The target is an isochorismatase-like domain-containing protein from Actinomycetes. The site of interest is made mostly of loops, together with a short helical stretch and a few strand residues.

Target sequence: MDVSVIDPYPMPGPDLLVENRVDWTVDPERSALLVLNMQGFFLRPYARGTSPLDPLLANCSALMETCRRLRVPIVHTVQPGTQAPGERGLLTDFWGKGLDDVLEDAAIVDEVAPDASGAVLSAWRYSAFFGSGLERQLRSLGCEQLVICGVYAHLGCATTAVDAFSHNLEVFLAADAVADFSAHEHRAALAWAASCCAAVKPTAELTAELLGDAARAPRS

Starting binder, an 86-residue helical minibinder: MTLKEQVEEMVKELEEVIAALMADEDLSDEDFNDLEERFNKIIDKVNNAGKDELTVSQKQYLLLQLNLLFQRVEDALEEQEERRRR

Co-folded model of the target and the binder:
Amino acid sequence: MDVSVIDPYPMPGPDLLVENRVDWTVDPERSALLVLNMQGFFLRPYARGTSPLDPLLANCSALMETCRRLRVPIVHTVQPGTQAPGERGLLTDFWGKGLDDVLEDAAIVDEVAPDASGAVLSAWRYSAFFGSGLERQLRSLGCEQLVICGVYAHLGCATTAVDAFSHNLEVFLAADAVADFSAHEHRAALAWAASCCAAVKPTAELTAELLGDAARAPRS
Amino acid sequence: MTLKEQVEEMVKELEEVIAALMADEDLSDEDFNDLEERFNKIIDKVNNAGKDELTVSQKQYLLLQLNLLFQRVEDALEEQEERRRR
Repeated sequence: MDVSVIDPYPMPGPDLLVENRVDWTVDPERSALLVLNMQGFFLRPYARGTSPLDPLLANCSALMETCRRLRVPIVHTVQPGTQAPGERGLLTDFWGKGLDDVLEDAAIVDEVAPDASGAVLSAWRYSAFFGSGLERQLRSLGCEQLVICGVYAHLGCATTAVDAFSHNLEVFLAADAVADFSAHEHRAALAWAASCCAAVKPTAELTAELLGDAARAPRS
Repeated sequence: MTLKEQVEEMVKELEEVIAALMADEDLSDEDFNDLEERFNKIIDKVNNAGKDELTVSQKQYLLLQLNLLFQRVEDALEEQEERRRR
């Protein structure tokens, strides 16, 4: 598969029809936001001014702004640049040599730049938990819930979701704050996560829950 | 030399030291201390860089990269000592 170009595709809309099997709601006092690999290298295959890139950037930024306002911890991951062959392992067989340390490729894009004091961890494989210290970071923060956004939905996002679930975290996958290689792979990742390890919700719903608007919704 | 170029040179030196240690070449305590001192000076320069030199994202990436490589030097030293004890 050639990931150098990704054709524009519609971001899943606010009327997303994903059947969640859990009734979890995100709570700003026990959650963290995880922003996966929003680096220039991984976003370059998307055309600017198109979907899914523009809504991906806007929605990730909206989640981050809400979390900053509420002092919900934000953790970013980056895939490190130049890696020794053993450090990259079998990823080379699927993806080639990966990014190098060209700063514009390796740095998180400005639209979702971390705070000066924000946590940034290395992503060595698909799951953000693998070899990164993420579990330790979340435990030290007292987090019981993890909101996931970033790229790519069926790889890093989905595998991190199932790992977080295995660590007894309530996982929220932001349906329109992730992107993938195609509309099909994006929607398949959402459906899979919803079926077994996450509550899949649009950014607007997650933002409303964080701000407390959903908590005031009529209970009848 | 720009700060970006100074970081690139430190990265290259750290990678060369790691490769040398993995090839079982010696690194004296004096040479390690000199490396560590120069490394710490680069870390300080990156932390203190103005936005006209490095964006926030660039600072955080370079600090991550530098600290990762320095940890690898320390790990390579420990592995070399373990090999020599066996």

All structures and binding outcomes here are computed predictions, not measurements.

The starting binder meets the target mainly through helix 3. Each mutant is built on and compared with the best design so far, called the template.

## Mutant 1

Gln60Arg + Tyr61Phe + Gln65Glu is far inferior by the score. In the template, binder Gln60 hydrogen-bonds to the backbone of target Asp115 and Ala116, while binder Tyr61 and Gln65 both hydrogen-bond to target Asp101. The mutant cannot be placed reliably. Phenylalanine lacks tyrosine's hydroxyl, glutamate would face a like charge, and arginine may be too long, but their effects cannot be separated.

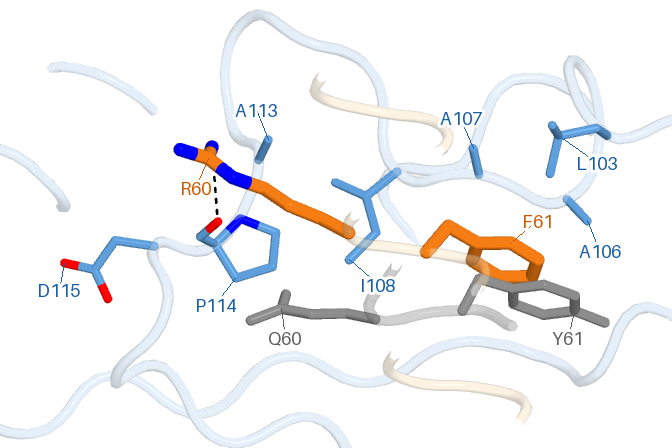
Tyr61Phe and Gln60Arg near target Ala106, Pro114 and Asp115, with old side chains gray, new ones orange and target residues blue. Dashes in these pictures mark polar contacts in a single prediction; only those that persist from model to model count as bonds in the text.

## Mutant 2

Gln60Ala + Leu62Ala + Leu64Phe is inferior by the score, and its docking is uncertain. Alanine cannot reproduce the side-chain hydrogen bonds of binder Gln60, and offers target Leu103 less surface than binder Leu62 does. Phenylalanine adds bulk where binder Leu64 only grazes the target's strands. Any of these could contribute.

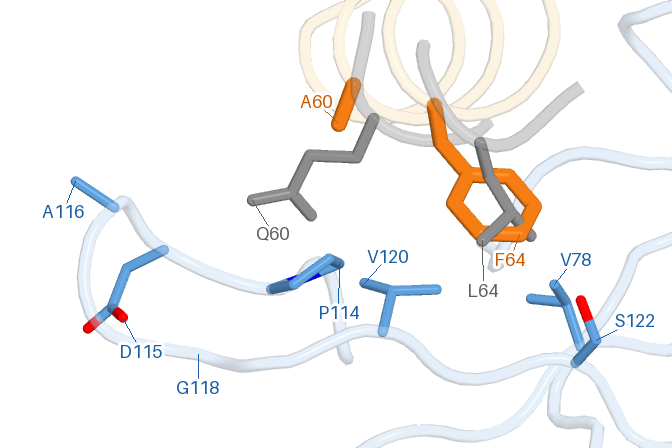
Gln60Ala and Leu64Phe beside target Val78, Pro114, Asp115 and Val120.

## Mutant 3

By the score, Glu13Gln + Ser57Gly + Gln58Val is inferior. In the template, binder Ser57 hydrogen-bonds to the backbone of target Ile108, binder Gln58 rests against target Leu103, and binder Glu13 makes no lasting contact. No dependable complex emerges. Glycine removes a hydroxyl, and both glycine and valine tend to weaken helices, which may matter here.

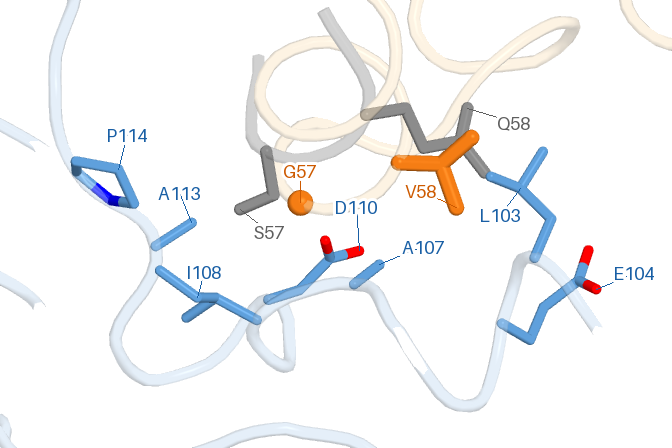
Ser57Gly and Gln58Val with target Leu103, Ala107 and Ile108.

## Mutant 4

Gln65Val is superior by the score and becomes the template. Valine gives up the hydrogen bond to target Asp101 and only brushes that residue and Thr82. Next door, binder Leu64 now settles against target Val78, Val120 and Leu121, while binder Arg72 loses its packing with target Glu87. The benefit may come from this shift toward nonpolar contact, since valine itself touches little.

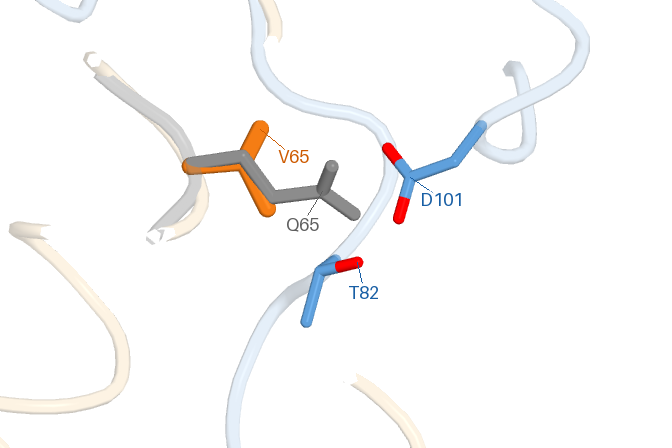
Gln65Val next to target Thr82 and Asp101.

## Mutant 5

Val11Phe is about level with the template by the score and is not kept. On binder helix 1, valine scarcely reaches target Thr82, whereas the larger ring lies against target Asp101. Binder Leu64, however, loses its packing with target Val78 and Val120, so gain and loss may cancel.

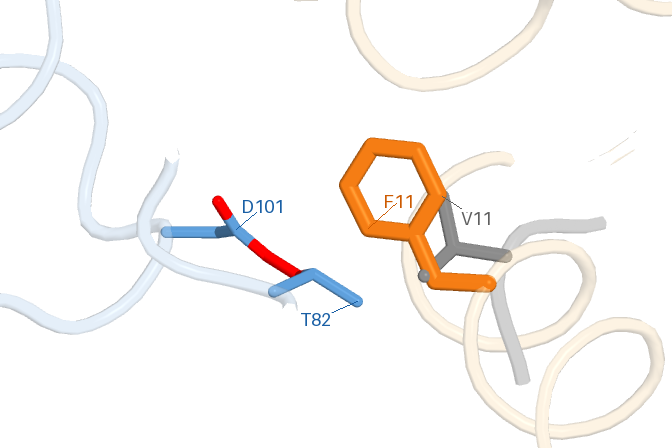
Val11Phe near target Thr82 and Asp101.

## Mutant 6

Gln58Leu + Gln60Trp + Arg72His proves far inferior by the score, with no trustworthy placement. Tryptophan is probably too bulky for the target loop that binder Gln60 hydrogen-bonds to. Histidine, shorter and mostly neutral, is unlikely to keep binder Arg72's salt bridge with target Glu87. The share of each mutation is unknown.

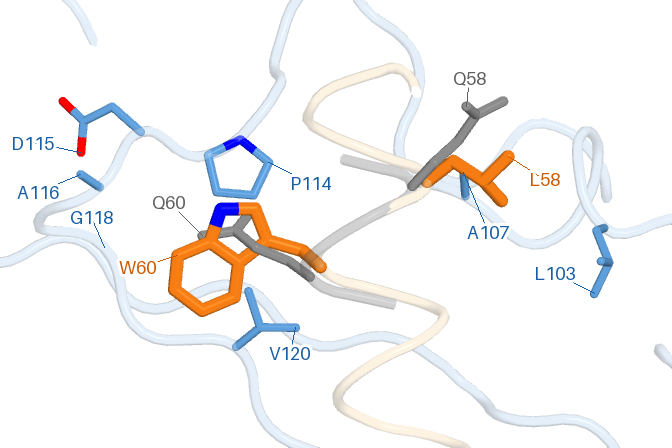
Gln60Trp and Gln58Leu among target Leu103, Pro114, Asp115 and Ala116.

## Mutant 7

Gln58Leu alone is inferior by the score. Leucine touches target Leu103 as glutamine does, and binder Glu8 joins it there, but binder Tyr61 loses its hydrogen bond to target Asp101. A greasier side chain beside a target leucine looks attractive, yet it seems to disturb a nearby polar contact.

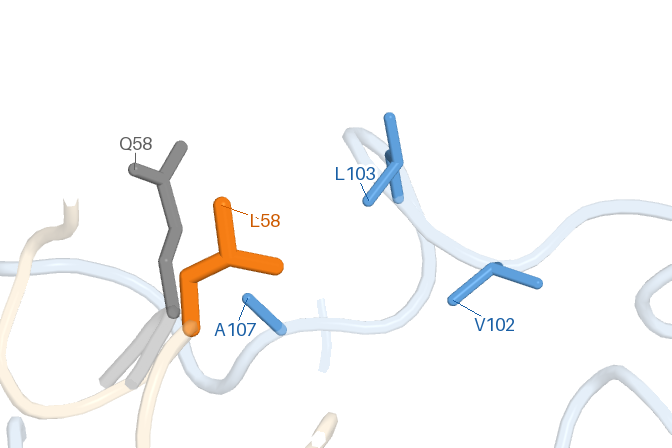
Gln58Leu beside target Val102, Leu103 and Ala107.

## Mutant 8

With Ser57Ile, the binder is far inferior by the score. Serine sits close against target Ile108 and hydrogen-bonds to its backbone. The mutant finds no convincing position, probably because a branched side chain without a hydroxyl can neither fit nor bond there.

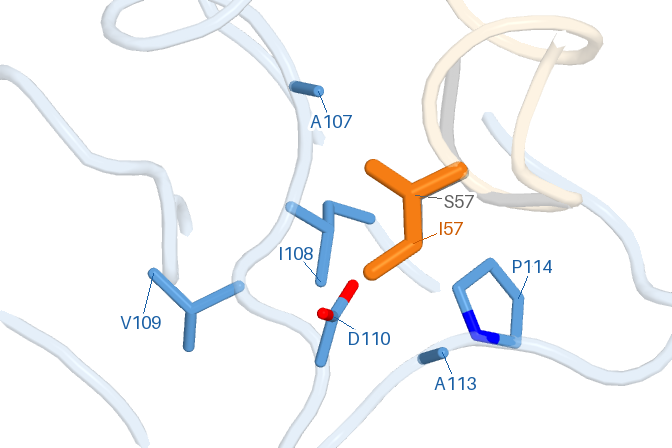
Ser57Ile overlaid on the template's pose, near target Ala107, Ile108 and Asp110.

## Mutant 9

Gln58Trp is far inferior by the score. The indole spreads over target Leu103 and Ala107, and binder Tyr61 and Val65 gain contact with target Val102. As with leucine at this position, though, the hydrogen bond from binder Tyr61 to target Asp101 disappears. Added packing apparently does not make up for it.

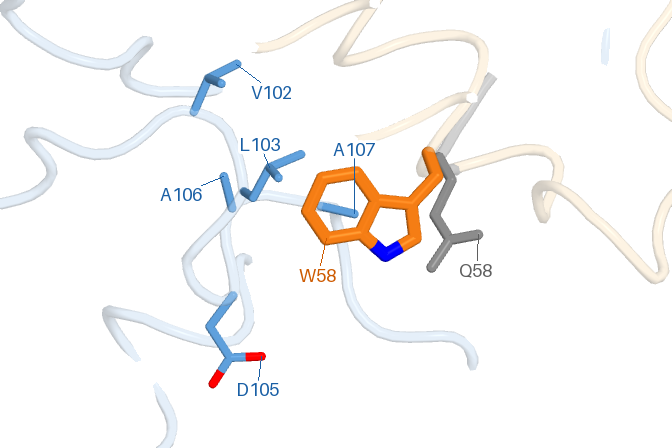
Gln58Trp with target Val102, Leu103 and Ala107.

## Mutant 10

The score rates Lys4Leu + Ser57Phe + Arg72Leu far inferior. The mutations replace binder residues that touch target Leu103, hydrogen-bond to target Ile108 and form a salt bridge with target Glu87, respectively. The new arrangement is unresolved, but lost polar bonds and crowding at binder position 57 are plausible causes.

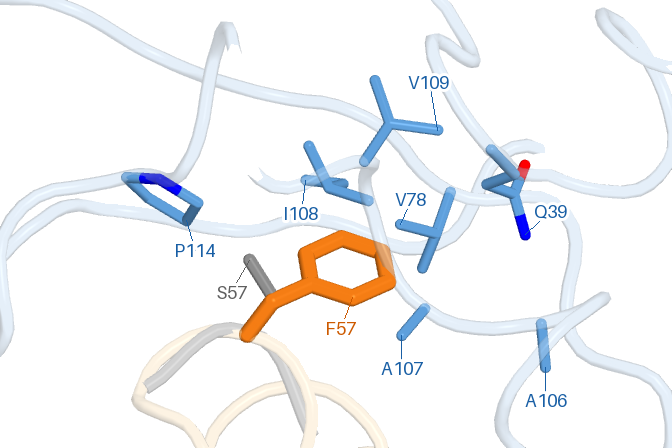
Ser57Phe overlaid on the template's pose, near target Ala106, Ile108 and Pro114.

## Mutant 11

Ser57Tyr + Tyr61Lys + Val65Tyr comes out far inferior by the score and has no reliable docking. In the template, binder Tyr61 nestles against target Val78, Pro80 and Ala106 while hydrogen-bonding to target Gly81 and Asp101. Flexible lysine is unlikely to do both jobs, and the new rings on either side may add crowding.

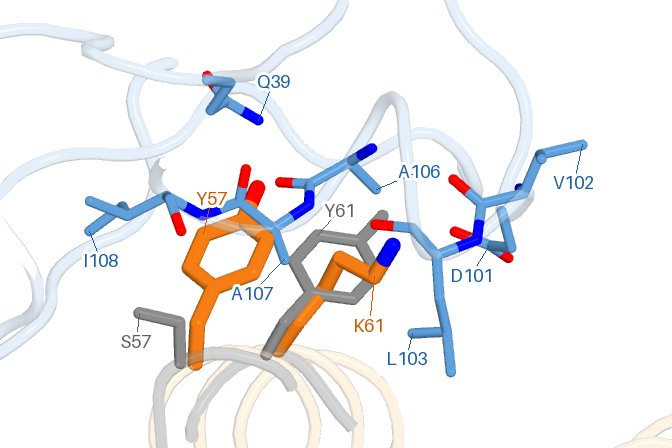
Tyr61Lys and Ser57Tyr overlaid on the template's pose, with target Asp101, Ala106 and Ile108.

## Mutant 12

Val11Phe + Leu62Ala + Val65Gln is far superior by the score, and all three mutations enter the template. Binder Phe11 covers target Asp101 and Leu103, binder Ala62 nearly withdraws from that leucine, and the restored Gln65 again hydrogen-bonds to the aspartate. On helix 1, binder Val7 now meets target Leu103, and binder Glu8 touches target Val102 and bonds to the Leu103 backbone, although binder Leu64 loses some packing.

In earlier mutants, Phe11 alone makes little difference and valine outdoes glutamine at position 65, so context seems to matter. Alanine may make room for helix 1 to approach, but the gain belongs to the combination.

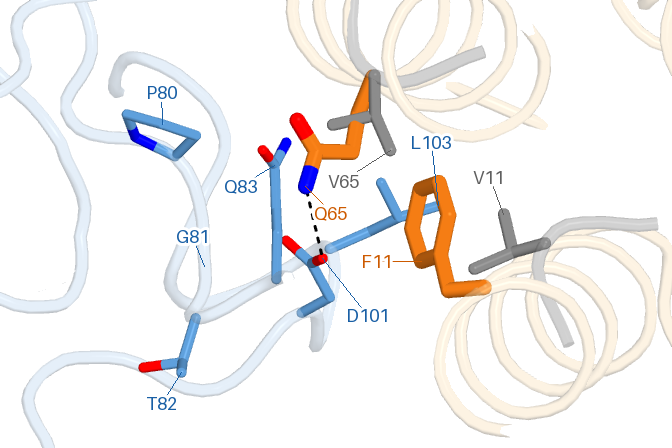
Val65Gln and Val11Phe around target Gly81, Thr82, Asp101 and Leu103.

## Mutant 13

Glu8Lys leaves the binder far inferior by the score. Glutamate contacts target Val102 and the backbone of Leu103, whereas lysine only skims target Asp101 and Val102. Binder Val7 also parts from target Leu103. Even on this acidic surface, a positive charge appears to be no substitute for a well-placed hydrogen-bond acceptor.

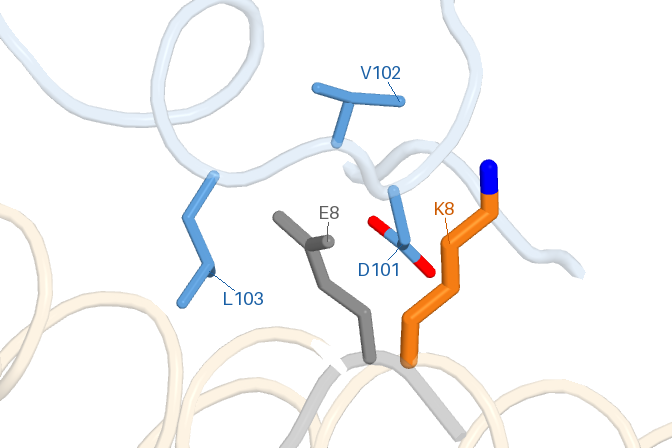
Glu8Lys beside target Asp101, Val102 and Leu103.

## Mutant 14

Ile18Arg + Val56Ala + Gln65Arg is inferior by the score. Binder Arg65 forms a salt bridge with target Asp101 and bonds to the backbone of target Gly81 and Thr82, while binder positions 18 and 56 make little contact before or after. Binder Gln60 loses its bond to target Ala116, and binder Tyr61 its packing with target Asp101. Those losses may outweigh the gains, though no single mutation can be blamed.

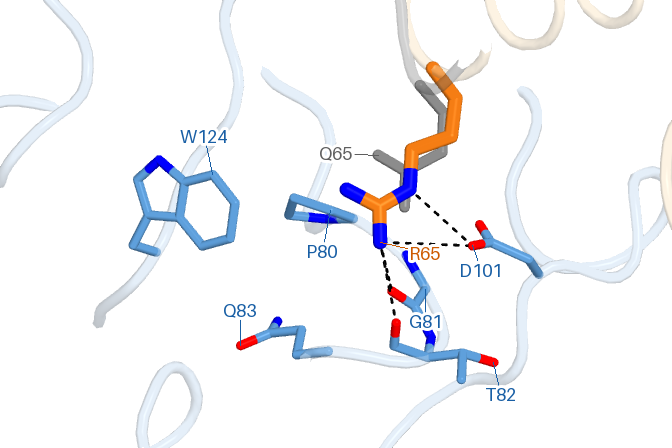
Gln65Arg with target Gly81, Thr82 and Asp101.

## Mutant 15

On its own, Ser57Phe is far inferior by the score. The binder can no longer be positioned with confidence. As with isoleucine, the likely reason is that a large nonpolar group replaces a small hydroxyl held against the backbone of target Ile108.

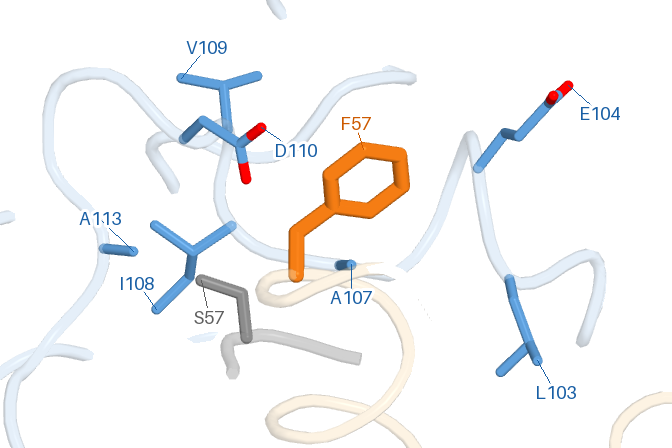
Ser57Phe near target Ala107, Ile108 and Asp110.

## Mutant 16

By the score, Ala62Met is far inferior. Methionine reaches target Leu103, which alanine only grazes, but binder Val7 loses that residue and binder Glu8 loses both its hydrogen bond to the target backbone and its contact with target Val102. This supports the idea that a small residue at position 62 leaves space for helix 1.

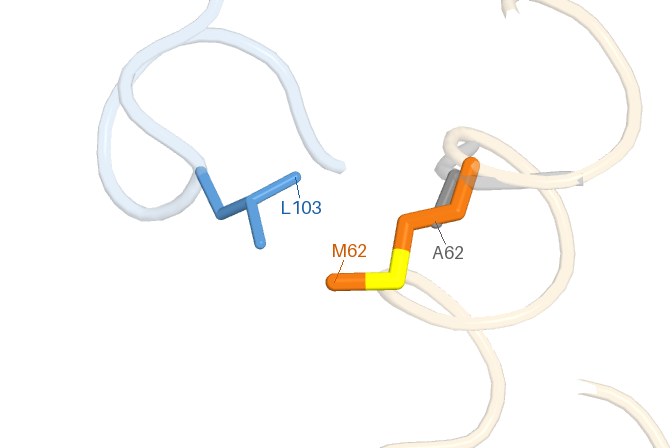
Ala62Met next to target Leu103.

## Mutant 17

Glu15Lys is superior by the score and is carried forward. In the template, binder Glu15 holds a negative charge close to target Asp101. Lysine makes a salt bridge there instead and hydrogen-bonds to the backbone of target Thr82. Binder Lys4 and Ala19 gain contacts with target Glu104 and Pro85, respectively. Turning repulsion into attraction probably explains the gain, even though binder Glu8 now lies near the like charge of target Glu104.

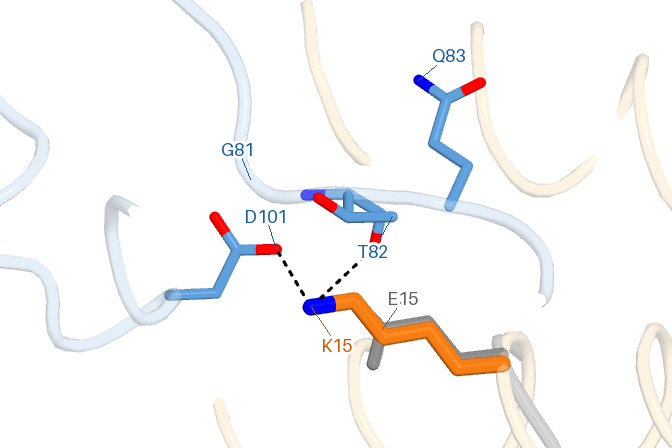
Glu15Lys beside target Thr82 and Asp101.

## The resulting design

The best design is mutant 17, which differs from the start by Val11Phe + Glu15Lys + Leu62Ala and is far superior to it by the score.

Final sequence: MTLKEQVEEMFKELKEVIAALMADEDLSDEDFNDLEERFNKIIDKVNNAGKDELTVSQKQYALLQLNLLFQRVEDALEEQEERRRR

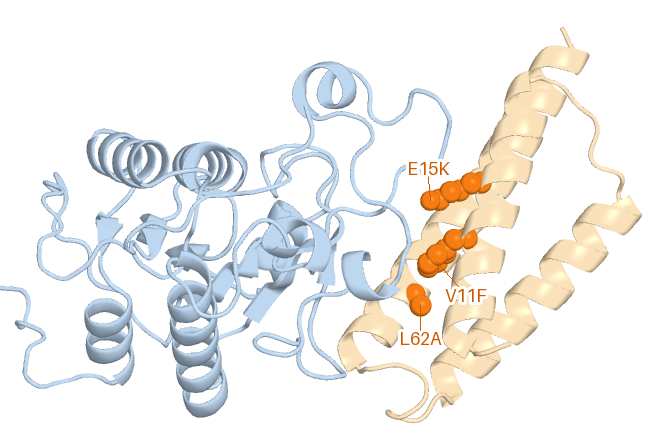
The whole final complex, with the target pale blue, the binder pale orange and side chains that differ from the start as orange spheres.

On binder helix 3, the predictions favor a small hydroxyl-bearing Ser57 against target Ile108, Gln60 bonding to the target backbone at Asp115 and Ala116, and Tyr61 combining ring packing with a bond to target Asp101. The case for Gln60 and Tyr61 rests on contacts and combined mutations only. Binder Leu64 and Leu68 supply nonpolar contact, and position 65 accepts valine or glutamine depending on its neighbors.

On binder helix 1, they favor Val7 and Phe11 around target Leu103, with a small Ala62 alongside on helix 3, Glu8 as an acceptor for the target backbone, and a positive Lys15 facing target Asp101. They disfavor bulk at binder position 57, large nonpolar replacements for Gln58, lysine at position 8, and a long side chain at position 62 once helix 1 is engaged. Added contacts tend to fare poorly when they displace the hydrogen bonds of binder Glu8, Gln60 or Tyr61.